Biochemist: The target is gluconokinase from Adhaeretor mobilis.

Target sequence: MHDSDSITHMLQSRTHSQWCLFFAGVQGAGKSTVALRTGVEIGCPYVDADDYHSEAAIQLMSAGKGVDELGEQYREQWLQRVIGACRTHHLIGLNVACACSLLTKSLRAEAVLSISDLGAEARVVFLDCSKDELCRRLTARDAKGQHFARLSMLDGQLEALELPIADEESNVVVINADDRDPARVACRAWLASSQLHPFRDLD

Starting nanobody, numbered sequentially along the chain: QVQLVESGGGLVQPGGSLRLSCAASRSLDDFLLVGWYRQAPGKERESVASHFFTGSISYADSVKGRFTISRDNAKNTVYLQMNSLKPEDTAVYYCTTLAGLLGGRSWGQGTQVTVSS

The two are predicted to dock like this:
Amino acid sequence: MHDSDSITHMLQSRTHSQWCLFFAGVQGAGKSTVALRTGVEIGCPYVDADDYHSEAAIQLMSAGKGVDELGEQYREQWLQRVIGACRTHHLIGLNVACACSLLTKSLRAEAVLSISDLGAEARVVFLDCSKDELCRRLTARDAKGQHFARLSMLDGQLEALELPIADEESNVVVINADDRDPARVACRAWLASSQLHPFRDLD
Amino acid sequence: QVQLVESGGGLVQPGGSLRLSCAASRSLDDFLLVGWYRQAPGKERESVASHFFTGSISYADSVKGRFTISRDNAKNTVYLQMNSLKPEDTAVYYCTTLAGLLGGRSWGQGTQVTVSS
């Protein structure tokens, strides 16, 4: 009992902040696979933002529709639920790898600020895929019978997409995600995010 | 990067037609989407028509049934056929492409369309 309470207290009193690494991009870019792989390689929890959609949003997506039909504030409300999930891990001293589309500059800024407000450090790795690789991945999905629903969602995401601007988004980095090996993409993502600036000292 | 050159704008009476052209400096098959945006005086730039690499086409509600986007891959050219033009269609029309991160989003310089009596 005393040892358990002491361990909890030590974890809460760490001298450095946690980090949250977001993996952003359109459907088919590999966000979930790369974020999960990063969590395995680094030893931190994985959070998938798609798990935090409302029931109404899930029904729309199952019908092949995007969530934009739920109104302008839906994405901000959804993002705050995702941040809440990250908070539960940060409170016990754990870092987070989070898959989250973050297609607009305002959503990326809100994610970074919301994590910073928790006392943690956020970075966003935006996964970009070439047309050829997205086409290949969509062809593989067609073999699984989900073609129409996924195409209409992807089209909406491409329409809404605001590519990151390095001079205006200091916590965001963009990498090529065409590599079919998620371990190599995860390594590239980690290296690129580290080159923005060092994570805060762990000393 | 890609260079985009719009042409075909001009002054037209309500109910008239115009065809805009956008010549791209490289193959249209390189892009995730090609499309047309417009910006009216004092308003934000808005999407008009998009042709996605998937084959899908999207139109703003205000132009559905009147505007048609098309492409000629051999000429690397995107078109916007604008029929039944209204004064509300008066704007600078911009061609746009999205190639992704390495190629980014590119814009043309714009071509003016004016619909007035």

Structural biologist: All structures and binding effects discussed here are computed predictions, not experimental findings.

Biochemist: What do F52L and S56R do together in the binder's CDR2?

Structural biologist: Computed binding goes down sharply. Originally, F52 rests against target D155 and L158, while S56 hydrogen-bonds to D155. The mutant cannot be placed reliably, so there are no new contacts to interpret. The starting design remains the running best.

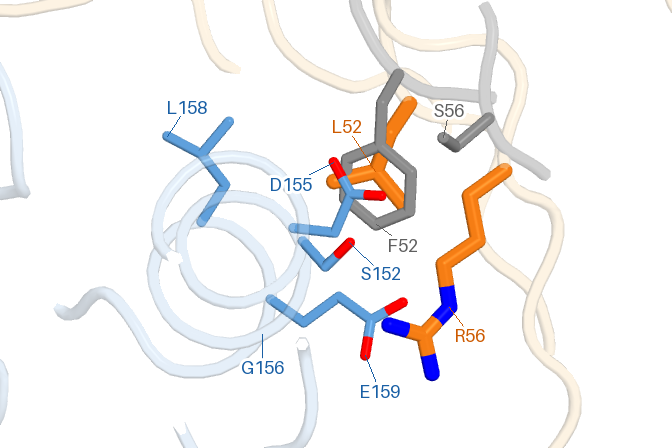
F52L and S56R near target D155, L158 and E159, with old side chains gray, new ones orange and target residues blue. The close-ups each come from a single predicted structure, whose polar contacts are dashed; the text goes by what most predictions agree on, which may be fewer bonds.

Biochemist: How about A99G and R105V in CDR3?

Structural biologist: Computed binding goes up, and both are kept. A99 had no stable contact, whereas G99 forms a backbone-to-backbone hydrogen bond with target K131. R105 only grazed the target, while V105 packs against its L163.

The pose also shifts. Framework Y37 meets target L163 and hydrogen-bonds to its backbone, and framework Q39 bonds to target E168. Binder L32 and L33 leave target L158, and S47 loses its bond to target E159. Glycine's flexibility and valine's hydrophobicity may both help, but their effects aren't separated.

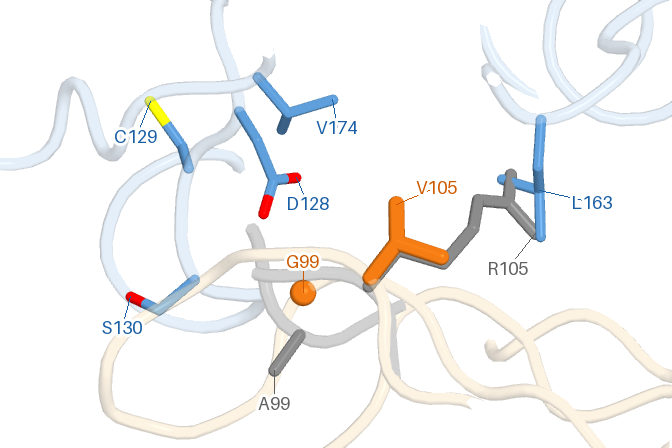
A99G and R105V near target D128, S130 and L163, with the old binder laid onto the new pose.

Biochemist: And F52L alone, on that background?

Structural biologist: Computed binding goes up a lot, giving a new running best. Leucine keeps phenylalanine's contacts with target L158 and E159 and adds D155, so it may fit this helix more comfortably. The earlier drop could reflect S56R or the different background.

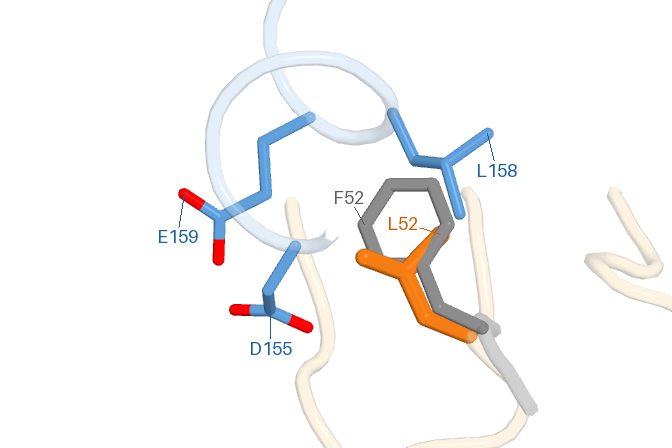
F52L beside target D155, L158 and E159.

Biochemist: What happens with G104E in CDR3?

Structural biologist: It sends computed binding down, so glycine stays. G104's backbone hydrogen bond to target D128 disappears, and glutamate merely brushes D128 and V174, although binder L98 gains contact with D128. A less flexible backbone and an acid near another acid are plausible costs.

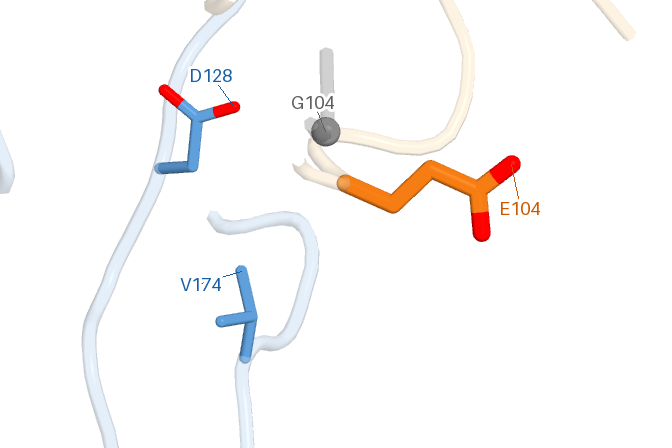
G104E beside target D128 and V174.

Biochemist: Suppose G104P is paired with S58K in CDR2?

Structural biologist: Computed binding goes far down, and neither is kept. K58 packs against target E159 and hydrogen-bonds to its backbone, where serine hardly touched, and binder G99 gains a bond to target D128. However, P104 loses glycine's bond to D128, and binder L102 loses its bond to target N176. Proline is rigid and lacks a backbone NH, so it may disrupt the loop, though lysine could share the blame.

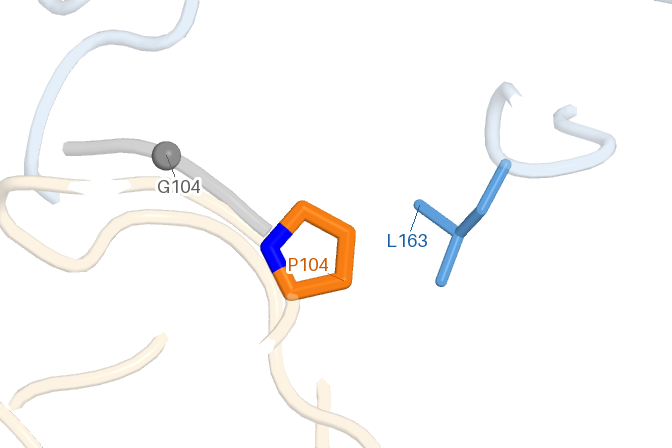
G104P with target L163, the old binder laid onto the new pose.

Biochemist: What about L101G, also in CDR3?

Structural biologist: With this mutant computed binding goes up, making it the running best. Leucine only skimmed target S130 and D178. G101 makes a backbone hydrogen bond to target N176, while binder L102 gives up its own. Removing a poorly packed hydrophobic group from polar surroundings may let the loop settle.

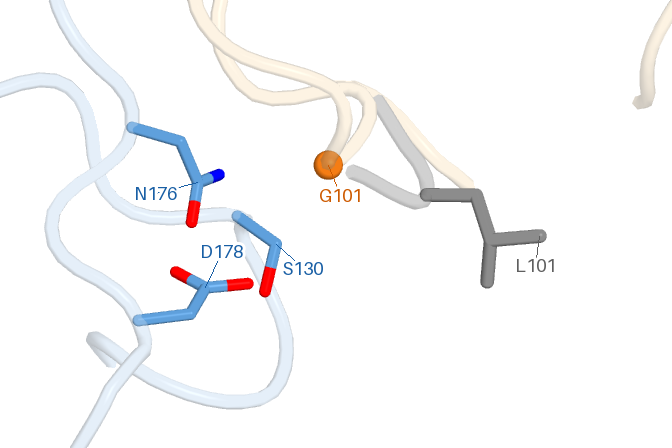
L101G near target S130, N176 and D178.

Biochemist: And G101N together with L33V in CDR1?

Structural biologist: Computed binding goes down steeply, so both are discarded. V33 packs against target L158, which leucine only grazed, and binder S58 gains packing with target E159. But N101 loses the backbone bond to target N176, and framework W107 leaves target L163. Position 101 may have little room for a side chain, though this pair doesn't isolate that.

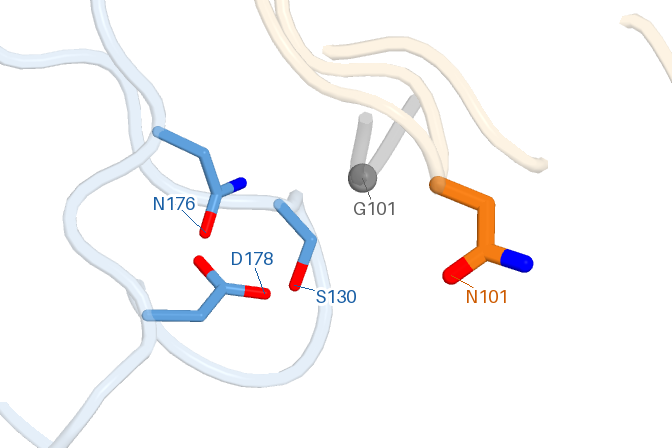
G101N near target S130, N176 and D178.

Biochemist: What comes of L32I, L52I and L98F, one in each CDR?

Structural biologist: Together they take computed binding up, and all three carry forward. I32 retains target K131, L134 and L158. I52 keeps L158 and E159 but loses D155. Where L98 packed only against target L163, F98 also reaches F126, D128 and L161.

Binder S58 and G99 gain hydrogen bonds to the target's E159 backbone and D128, respectively, while W107 loses contact with L163. An aromatic ring seems suited to this largely hydrophobic patch, but no single substitution can take the credit.

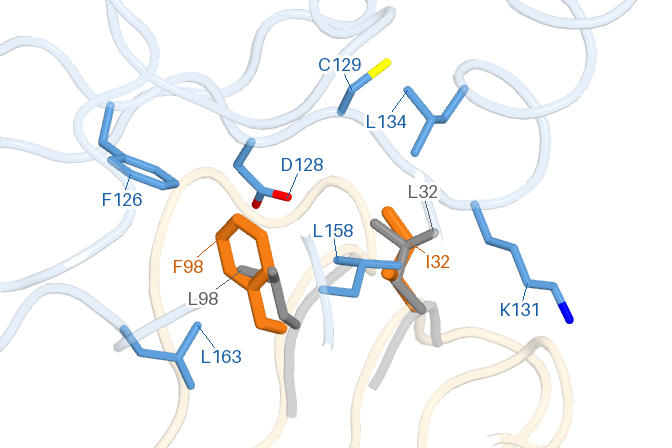
L32I and L98F among target F126, D128, K131, L134, L158 and L163.

Biochemist: Then what does F98I do by itself?

Structural biologist: Computed binding holds about level, and F98 stays. Isoleucine keeps target D128 and L163 but loses F126 and L161. Binder I32 gains contact with target S130, and L102 loses a backbone bond to D128. The ring's extra reach therefore seems dispensable.

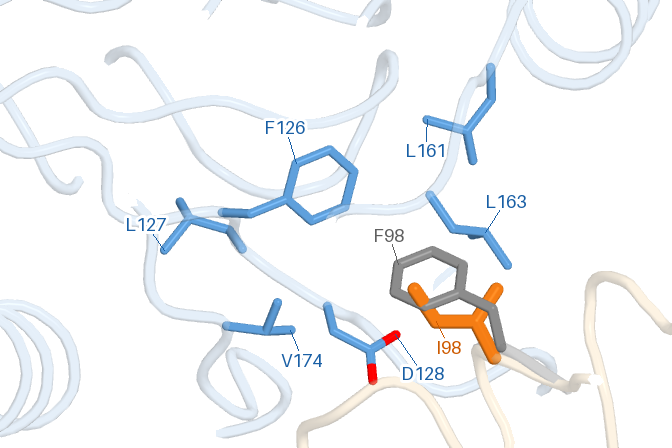
F98I near target F126, D128, L161 and L163.

Biochemist: And S58H in CDR2?

Structural biologist: Computed binding is essentially unchanged, so serine remains. S58 packs against target E159 and bonds to its backbone, whereas histidine scarcely touches it. That suggests these contacts contribute little.

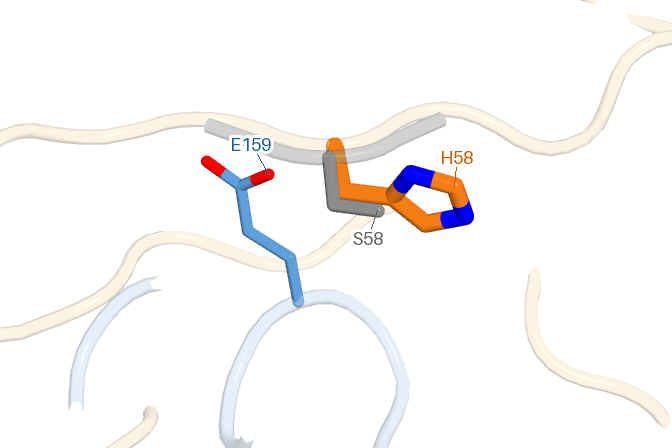
S58H beside target E159.

Biochemist: How does S58N with F98V fare?

Structural biologist: Computed binding goes down a long way, and the running best stands. N58 still touches target E159 but loses the hydrogen bond, and V98 retains only target L163. Binder L102 and G103 lose backbone bonds to target D128, and W107 leaves target I165. Valine may be too small to support the loop, though asparagine's part is unresolved.

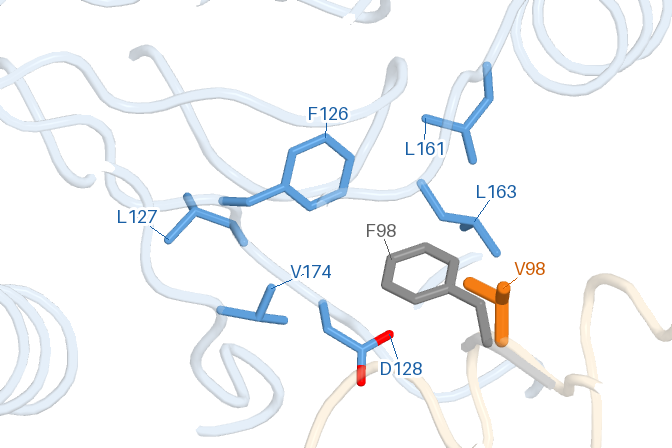
F98V near target F126, D128, L161 and L163.

Biochemist: What about G99N in CDR3?

Structural biologist: That brings computed binding down, so G99 is retained. Glycine's backbone bonds to target D128 and K131 give way to a glancing contact with D128. Binder L102 and G103 also lose their D128 bonds, suggesting that a side chain here displaces the neighboring loop.

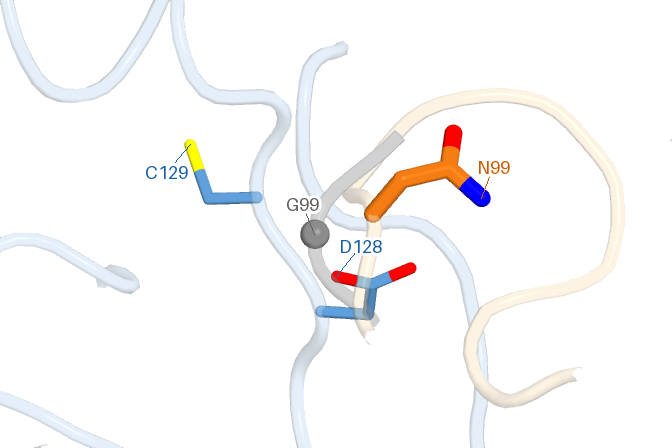
G99N beside target D128 and C129.

Biochemist: And I52T in CDR2 with F98L and G101R in CDR3?

Structural biologist: Computed binding goes down for this mutant, and none is adopted. T52 keeps target L158 but loses E159, while L98 loses target F126 and L161. R101 trades the backbone bond to target N176 for faint contact with S130 and D178. Binder S56 picks up E159, but S58 lets go of it, and G99 loses its D128 bond. Reduced packing and lost backbone bonds could both matter.

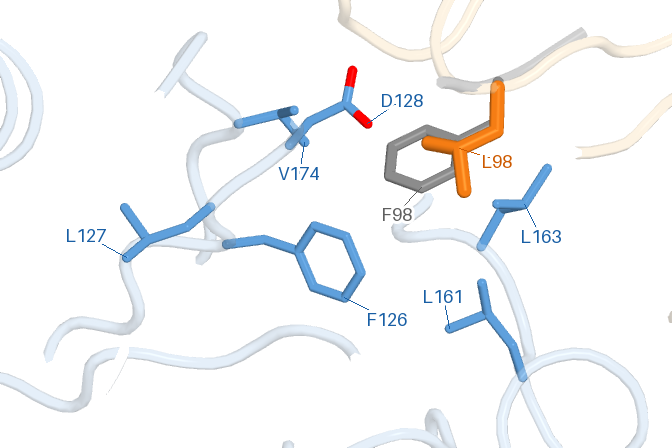
F98L near target F126, D128, L161 and L163.

Biochemist: What if I52T and F98L come with G99I instead?

Structural biologist: Computed binding goes down heavily, leaving the running best as it is. T52 packs only against target L158, and L98 only against L163. I99 loses both of glycine's backbone bonds and finds no lasting contact, and binder I32 leaves target L134. New bonds from binder S56 to E159 and G101 to D128 apparently don't compensate. This fits a need for glycine at 99, without isolating it.

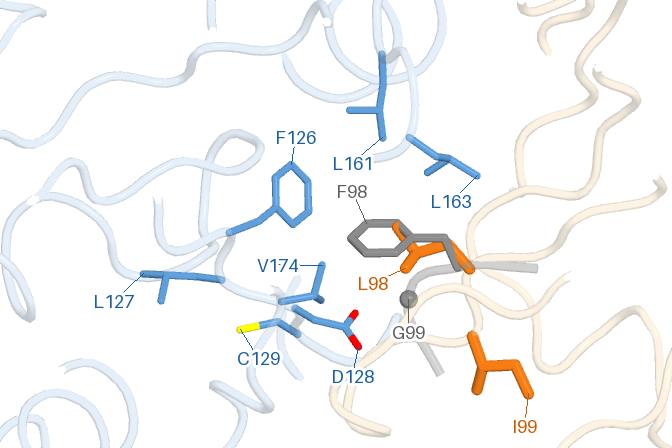
F98L and G99I near target F126, D128, C129 and L163.

Biochemist: What does D29G do in CDR1?

Structural biologist: Computed binding hardly moves, and D29 stays. Both residues hydrogen-bond to target K131 through their backbone, which probably explains why the side chain matters little.

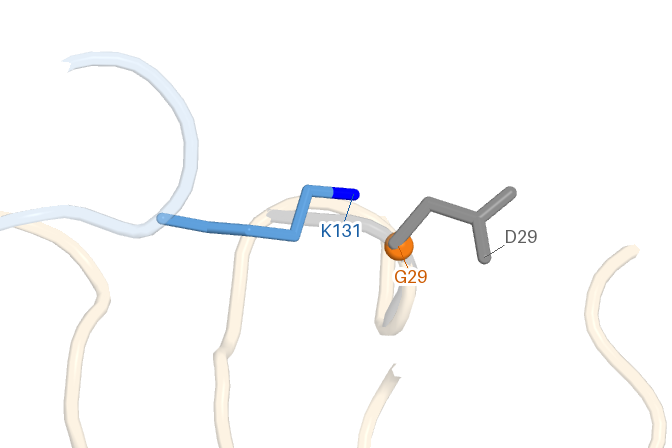
D29G beside target K131.

Biochemist: Which design comes out best overall?

Structural biologist: The one carrying L32I, F52I, L98F, A99G, L101G and R105V. Its computed binding is far above the start's, and its interface is confidently predicted.

Its sequence is: QVQLVESGGGLVQPGGSLRLSCAASRSLDDFILVGWYRQAPGKERESVASHIFTGSISYADSVKGRFTISRDNAKNTVYLQMNSLKPEDTAVYYCTTFGGGLGGVSWGQGTQVTVSS

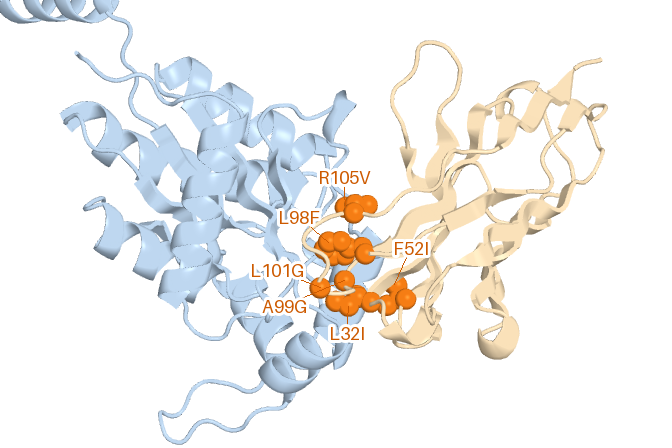
The final complex, with the target pale blue, the binder pale orange and side chains that differ from the start as orange spheres.

Biochemist: So what does this target want from a binder?

Structural biologist: The predictions favor hydrophobic packing in two areas. Binder I32, I52 and F53 gather around target L158, with leucine or isoleucine suiting position 52. Binder Y37, F98, V105 and W107 cover the patch around target L163 and I165, and isoleucine serves about as well at 98. Alongside, the binder's small polar T54 and S56 hydrogen-bond to target D155.

They also favor glycine at binder 99, 101 and 104, in a CDR3 whose backbone bonds to target D128, K131 and N176. Binder 29 tolerates glycine, and 58 histidine. The clearest thing to avoid is replacing those CDR3 glycines. Valine at 33 or 98, threonine at 52, arginine at 56, and lysine or asparagine at 58 are less certain liabilities, since they accompany lower computed binding only in combinations.